The binder, a nanobody, covers a patch of helix and loop on a bacterial PIN domain nuclease. Part of this surface is nonpolar, built from tryptophan, valine, leucine and proline, while beside it lie a glutamate and a charged loop carrying two aspartates and an arginine.

Target sequence: MKLLLDTHAALWWVSGDDRFGATAERLVLDADAQVLLSAVVMWEVTVKQALGKLTVPPNWSQTLLSGGAHELPITLRHAAKVGDLPEHHRDPFDRLLVAQALTEDATVLSRDPALQAYGAAVAW

Starting nanobody: QVQLVETGGGLVQPGGSLRLSCTASGFTIMLRQLNWVRQAPGKGLEWLSGIMGMLERTSYADSVKGRFTISRDNAKNTLYLQMNSLQPDDTAVYFCARASSSDTGFENMEYSYWGQGTQVTVSS

Backbone model:
Amino acid sequence: MKLLLDTHAALWWVSGDDRFGATAERLVLDADAQVLLSAVVMWEVTVKQALGKLTVPPNWSQTLLSGGAHELPITLRHAAKVGDLPEHHRDPFDRLLVAQALTEDATVLSRDPALQAYGAAVAW
Amino acid sequence: QVQLVETGGGLVQPGGSLRLSCTASGFTIMLRQLNWVRQAPGKGLEWLSGIMGMLERTSYADSVKGRFTISRDNAKNTLYLQMNSLQPDDTAVYFCARASSSDTGFENMEYSYWGQGTQVTVSS
């Protein structure tokens, strides 16, 4: 099962936060899980840190990769897929993440069920 | 079901050493923030030490720094506290506890799960 982390899922996972619940824990620990850390998540973190809207642990992304997550780069296919999404005035990070999920046939690991409105499979 | 069970308490002479264990079930300790906290007779709770989940960062209260060492064995799902140079004022019930949120540092002491505690008595 391909699992695509959203930003909060990634940060709560690496930090051991209770909001990363028991179901999410079981999903990422499943032996057949392929956990993906998107460049979109890094972009969102970088932008929000620069705005003072987010504080993250040092080396958070390297820690996730060492713990078994795999980097998912942004491709032209991912960027083009954004154009197929419904027209909503939504967070551009969410739109590109969903585009990647649809392109890669991945389930988004996110507590926000609103991502389903774009047609992505969502687990939490 | 989440459980934390402390063992290893007992009576020890001043200057002695003791190793406490906390075995976790129902969750994976590597993914969570775990802490040692104590309560001396007639006193409030005192945070002693914590270890961040995947980040493996540790922190210590000034009162125990240099004498106590937090560690864990992820394969056994067990947290440890090595206590050296024990003195009578270290006499307390010692608890392990799982932090509820990563939004604040260790000093917040917001815990979602606690063990039952183990008694440590330092007396000649």

All structures and binding effects described here are computed predictions rather than measurements. Residues are numbered sequentially along each chain, not by an antibody scheme. Each mutant is made from, and compared with, the best design so far, called the parent sequence.

### Arg57→Phe/Arg98→Lys/Ser100→Asn

The triple edit Arg57→Phe/Arg98→Lys/Ser100→Asn is predicted to impair binding severely. In the parent sequence, Arg57 of CDR2 rests against target Pro58. In CDR3, Arg98 forms a salt bridge with target Asp18, and Ser100 makes a backbone-to-backbone hydrogen bond with the same residue.

The mutant cannot be placed reliably on the target, so its contacts are unknown. Lysine keeps arginine's charge but lacks its broad hydrogen-bonding tip, which might matter here, although any of the three edits could be responsible.

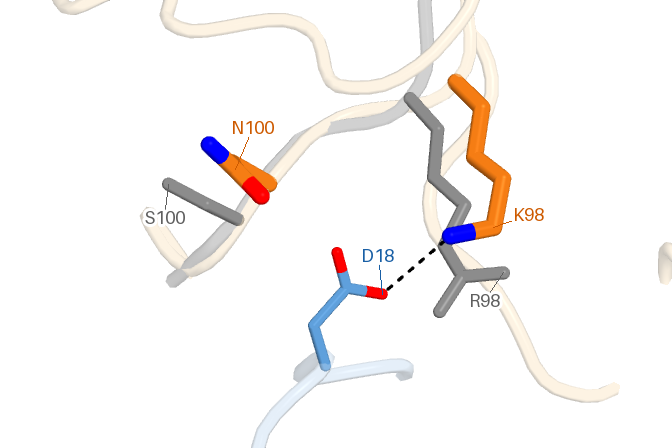
Binder edits Ser100→Asn and Arg98→Lys are shown near target Asp18, with old side chains in gray, new ones in orange and the target in blue. The close-ups each come from a single predicted structure, whose polar contacts are dashed; the text counts only contacts that most of the models share.

### Ser100→Glu

With Ser100→Glu, predicted binding is far weaker. Ser100 bonds to target Asp18 through its backbone, which glutamate could do in principle, yet no dependable bound arrangement emerges. A likely reason is that the edit brings a longer, negative side chain up to an aspartate. Even a backbone contact can restrict which side chains fit.

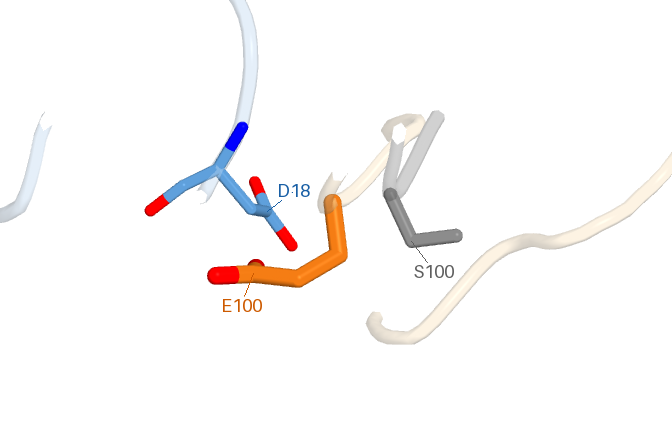
Ser100→Glu is shown beside target Asp18, with the mutant laid onto the parent's pose.

### Leu31→Phe/Met54→Arg/Ser102→Ala

Combining Leu31→Phe/Met54→Arg/Ser102→Ala is predicted to be highly damaging. Before the edits, Leu31 of CDR1 lies against target Glu25 and Leu29, and Ser102 of CDR3 hydrogen-bonds to target Asp17. Met54 of CDR2 nestles among target Trp13, Val14, Thr63 and Leu64.

The mutant's position on the target is uncertain. Putting a charged arginine into the largely nonpolar surroundings of Met54 is a plausible cause, but three simultaneous edits cannot be judged individually.

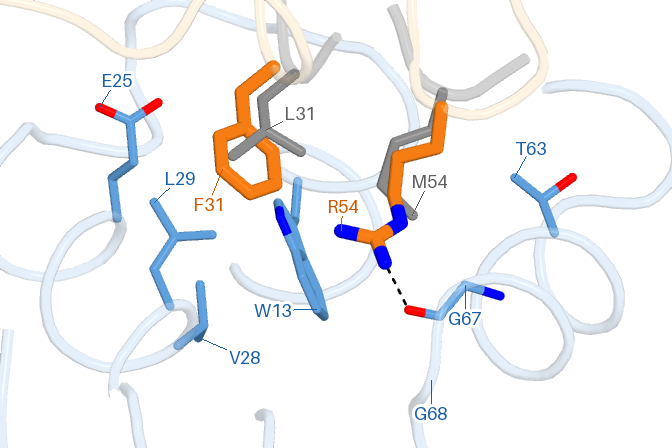
Met54→Arg and Leu31→Phe are shown with target residues including Trp13, Glu25, Leu29 and Thr63.

### Asp103→Lys

Asp103→Lys is predicted to impair binding. This CDR3 aspartate has mixed surroundings: it sits near the like charge of target Asp17 but forms a salt bridge with target Arg19. Lysine would reverse both relationships, and the mutant has no well-defined binding mode. The result suggests that pairing with Arg19 is worth more than relieving the repulsion from Asp17.

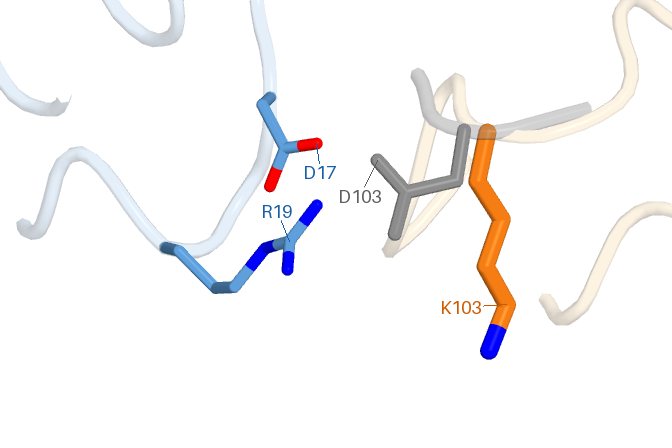
Asp103→Lys is shown with target Asp17 and Arg19.

### Ala99→Asn

The modelled interface deteriorates sharply with Ala99→Asn. Ala99 of CDR3 only grazes target Asp18, and the mutant yields no trustworthy complex, so direct contacts do not explain the loss. Because both flanking binder residues engage Asp18, a larger polar side chain may disturb the loop shape that positions them.

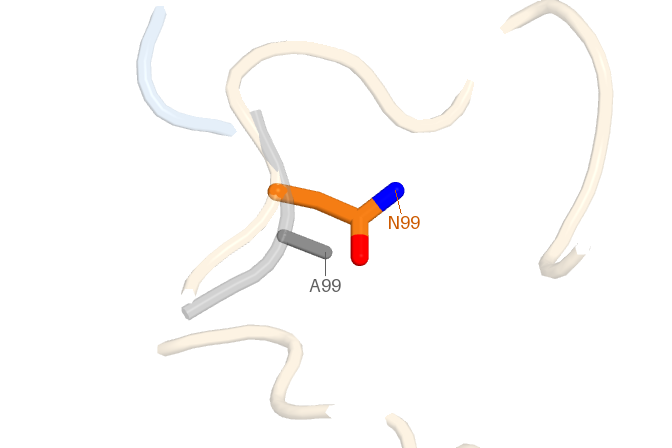
Ala99→Asn is shown with no target residue close enough to draw.

### Gln33→Ile

Gln33→Ile is predicted to improve binding greatly. The CDR1 glutamine hardly reaches target Gly16, whereas isoleucine settles against it. Glycine leaves the target backbone exposed, and a branched nonpolar side chain may cover it without the cost of stripping water from an amide.

Elsewhere, binder Ser101 gains a hydrogen bond to target Asp17, while binder Arg32 and Ser102 lose their packing against target Gly16 and Asp17, respectively. This mutant becomes the parent sequence.

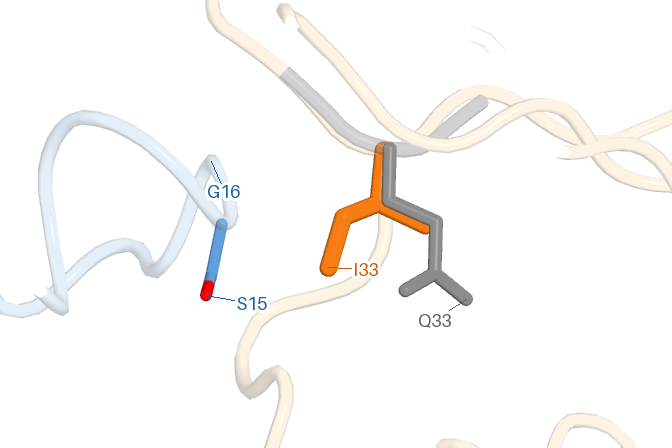
Gln33→Ile is shown with target Ser15 and Gly16.

### Leu55→Gly

Predicted binding is much weaker after Leu55→Gly. Leu55 of CDR2 contacts target Val14, Pro57 and Thr63, a mostly nonpolar group that suits leucine. Glycine removes the whole side chain and makes the backbone more flexible. Either effect could explain why the mutant finds no convincing position on the target.

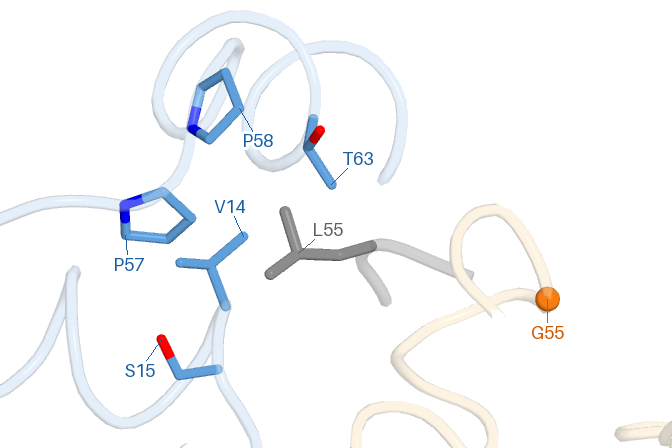
Leu55→Gly, laid onto the parent's pose, is shown with target Val14, Ser15, Pro57, Pro58 and Thr63.

### Arg32→His/Arg57→Tyr/Arg98→Tyr

Replacing three arginines, in Arg32→His/Arg57→Tyr/Arg98→Tyr, is predicted to be very damaging. Arg32 of CDR1 forms a salt bridge with target Glu25 and hydrogen-bonds to the backbone of target Asp17 and Phe20. Binder Arg98 pairs with target Asp18, while binder Arg57 now only brushes target Pro58.

The new contacts cannot be assigned with confidence. Losing positive partners for the target's acidic groups probably contributes, though the share of each edit is unknown.

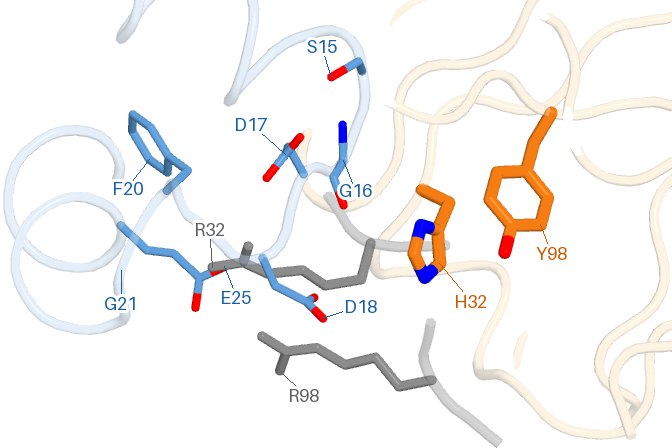
Arg32→His and Arg98→Tyr are shown with target residues including Asp17, Asp18, Phe20 and Glu25.

### Glu56→Gly

Glu56→Gly is predicted to be tolerated, with little change either way. Neither glutamate nor glycine makes a lasting contact with the target from this CDR2 position. The contrast with neighbouring Leu55 suggests that the cost of removing a side chain depends on what it touches. With no clear gain, the parent sequence keeps Glu56.

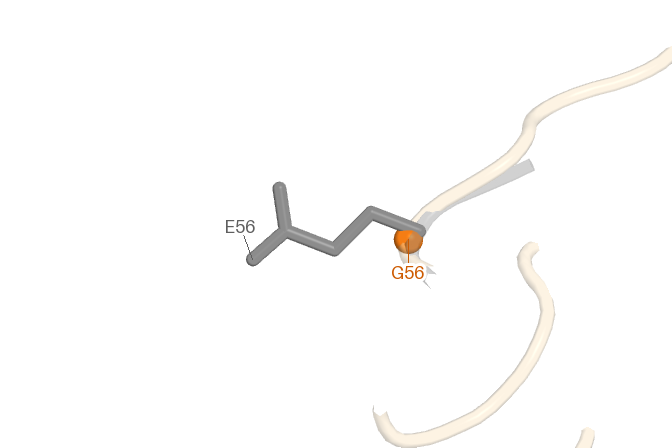
Glu56→Gly is shown with no target residue near enough to include.

### Arg32→His

On its own, Arg32→His makes predicted binding far weaker. Arginine's long side chain links the backbone of target Asp17 and Phe20 with the charge of target Glu25. Histidine is shorter and mostly neutral, so it probably cannot do both jobs, and the mutant's placement is unreliable.

This edit alone is therefore enough for a large predicted loss. That does not tell us whether the two tyrosines that accompanied it earlier are harmless.

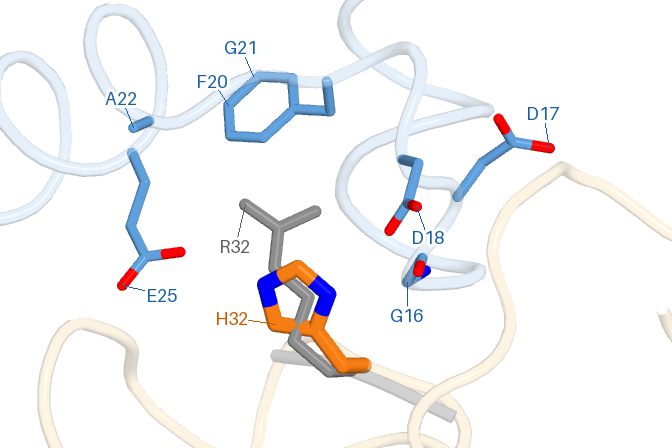
Arg32→His, laid onto the parent's pose, is shown with target residues including Asp17, Phe20 and Glu25.

### Leu31→Phe

The modelled interface improves with Leu31→Phe. In the current parent sequence, leucine touches target Trp13, Glu25 and Leu29, and phenylalanine keeps the same partners. Its larger, flat ring presumably fills this helical surface more completely.

Phe31 is carried forward. It also appeared in an unfavorable triple mutant of the starting sequence, a reminder that a poor combination can contain a useful edit.

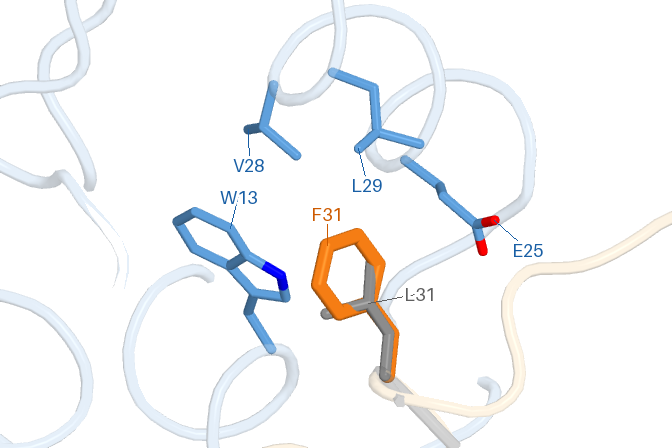
Leu31→Phe is shown with target Trp13, Glu25, Val28 and Leu29.

### Ser101→Asn/Asp103→Tyr/Ser112→Met

The CDR3 edits Ser101→Asn/Asp103→Tyr/Ser112→Met are predicted to impair binding greatly. In the parent sequence, Ser101 and Ser112 hydrogen-bond to target Asp17 and Asp18, respectively, and Asp103 pairs with target Arg19. None of their replacements holds a stable contact.

The nanobody also shifts, and its unedited Ser102 loses a backbone hydrogen bond to target Asp17. Bulkier side chains seem, as a group, to fit this polar network poorly.

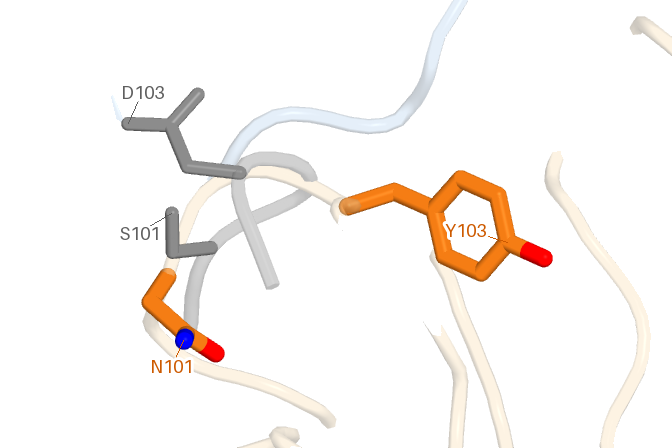
Asp103→Tyr and Ser101→Asn are shown with the old binder laid onto the new pose and no target residue close enough to draw.

### Arg57→Thr/Thr58→Ile/Gly105→Pro

With Arg57→Thr/Thr58→Ile/Gly105→Pro, predicted binding is stronger. None of these positions, two in CDR2 and one in CDR3, touches the target consistently in either parent or mutant, so contacts do not explain the gain. Proline might stiffen CDR3, or the other edits might adjust CDR2, but none can be credited alone. All three enter the parent sequence.

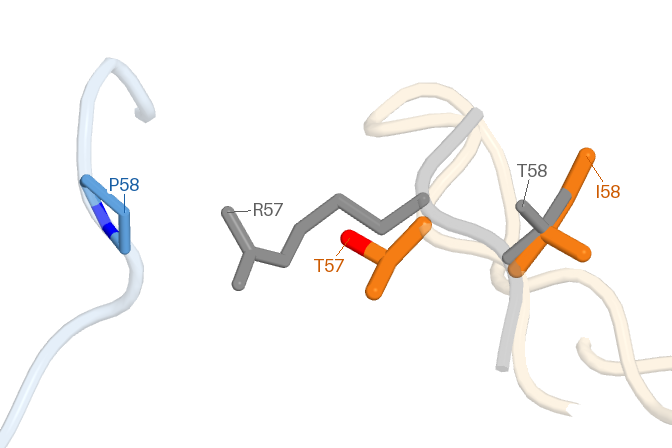
Arg57→Thr and Thr58→Ile are shown with target Pro58.

### Phe31→Arg

Phe31→Arg is predicted to be damaging. Arginine still lies against target Leu29 but gives up the ring's contacts with target Trp13 and Glu25, and it forms no salt bridge with that glutamate. Binder Thr28 also loses its hydrogen bonds to Glu25, and binder Met54 parts from target Leu64.

New contacts from binder Arg32, Ser101 and Ser102 to target Gly16, Arg19 and Ser15, respectively, apparently do not compensate. Position 31 seems to call for nonpolar bulk despite the nearby negative charge, and Phe31 stays.

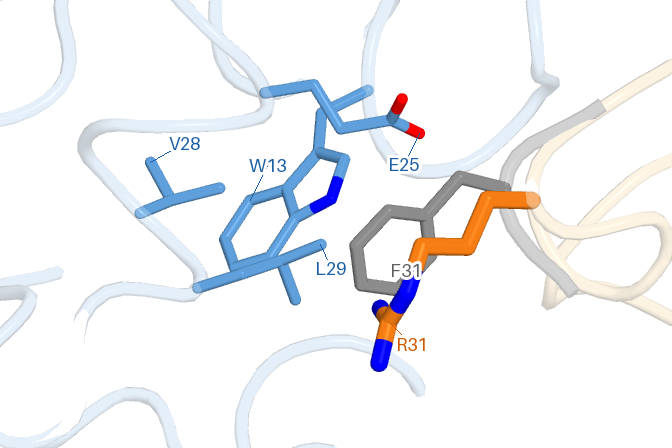
Phe31→Arg is shown with target Trp13, Glu25, Val28 and Leu29.

### Thr28→Arg

Thr28→Arg leaves predicted binding about the same. This CDR1 threonine hydrogen-bonds to target Glu25 through both backbone and side chain. Arginine keeps the backbone bond and exchanges the other for packing against target Leu29, seemingly an even trade. The parent sequence retains Thr28.

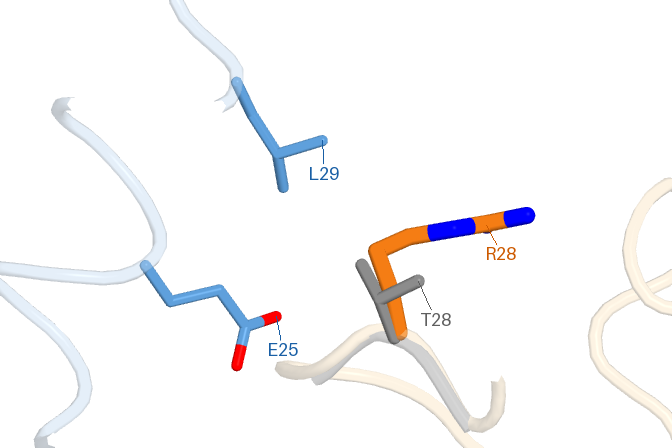
Thr28→Arg is shown with target Glu25 and Leu29.

### The best design and what the target favors

The best design overall carries Leu31→Phe/Gln33→Ile/Arg57→Thr/Thr58→Ile/Gly105→Pro. Its interface is modelled with confidence, and its predicted binding is far stronger than that of the starting nanobody.

Final sequence: QVQLVETGGGLVQPGGSLRLSCTASGFTIMFRILNWVRQAPGKGLEWLSGIMGMLETISYADSVKGRFTISRDNAKNTLYLQMNSLQPDDTAVYFCARASSSDTPFENMEYSYWGQGTQVTVSS

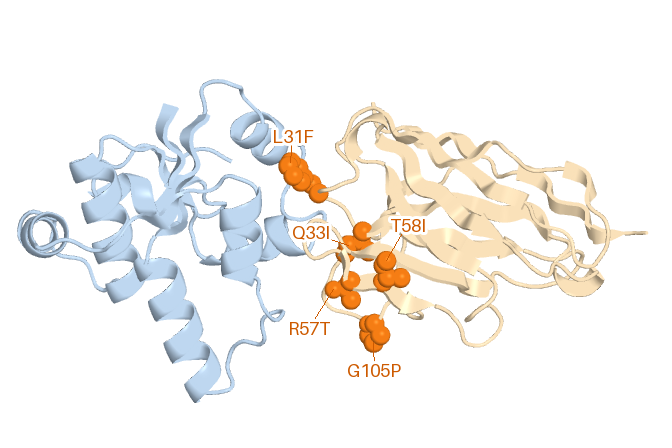
The whole final complex is shown with the target in pale blue, the binder in pale orange and side chains that differ from the start as orange spheres.

The predictions favor substantial nonpolar side chains over the target's uncharged surface. In CDR1, phenylalanine is preferred to leucine or arginine at position 31, facing target Trp13 and Leu29, and Ile33 covers target Ser15 and Gly16. In CDR2, Met52 meets target Ser15, while Met54 and Leu55 occupy the patch around target Val14. Binder Thr57, Ile58 and Pro105 are favored as a set, without lasting target contacts.

Against the charged surface, the predictions favor keeping closely matched partners: binder Arg32 for target Glu25 and the nearby loop backbone, binder Arg98 for target Asp18, and binder Asp103 for target Arg19. Small serines at binder positions 100, 101, 102 and 112 supply hydrogen bonds to target Asp17 and Asp18.

Binder positions 28 and 56 each accept the one substitution tried. The edits to avoid, as far as the predictions show, are replacing Arg32 with histidine, stripping the side chain from Leu55, putting arginine at position 31, reversing the charge of Asp103, and introducing larger polar residues at Ala99 or Ser100.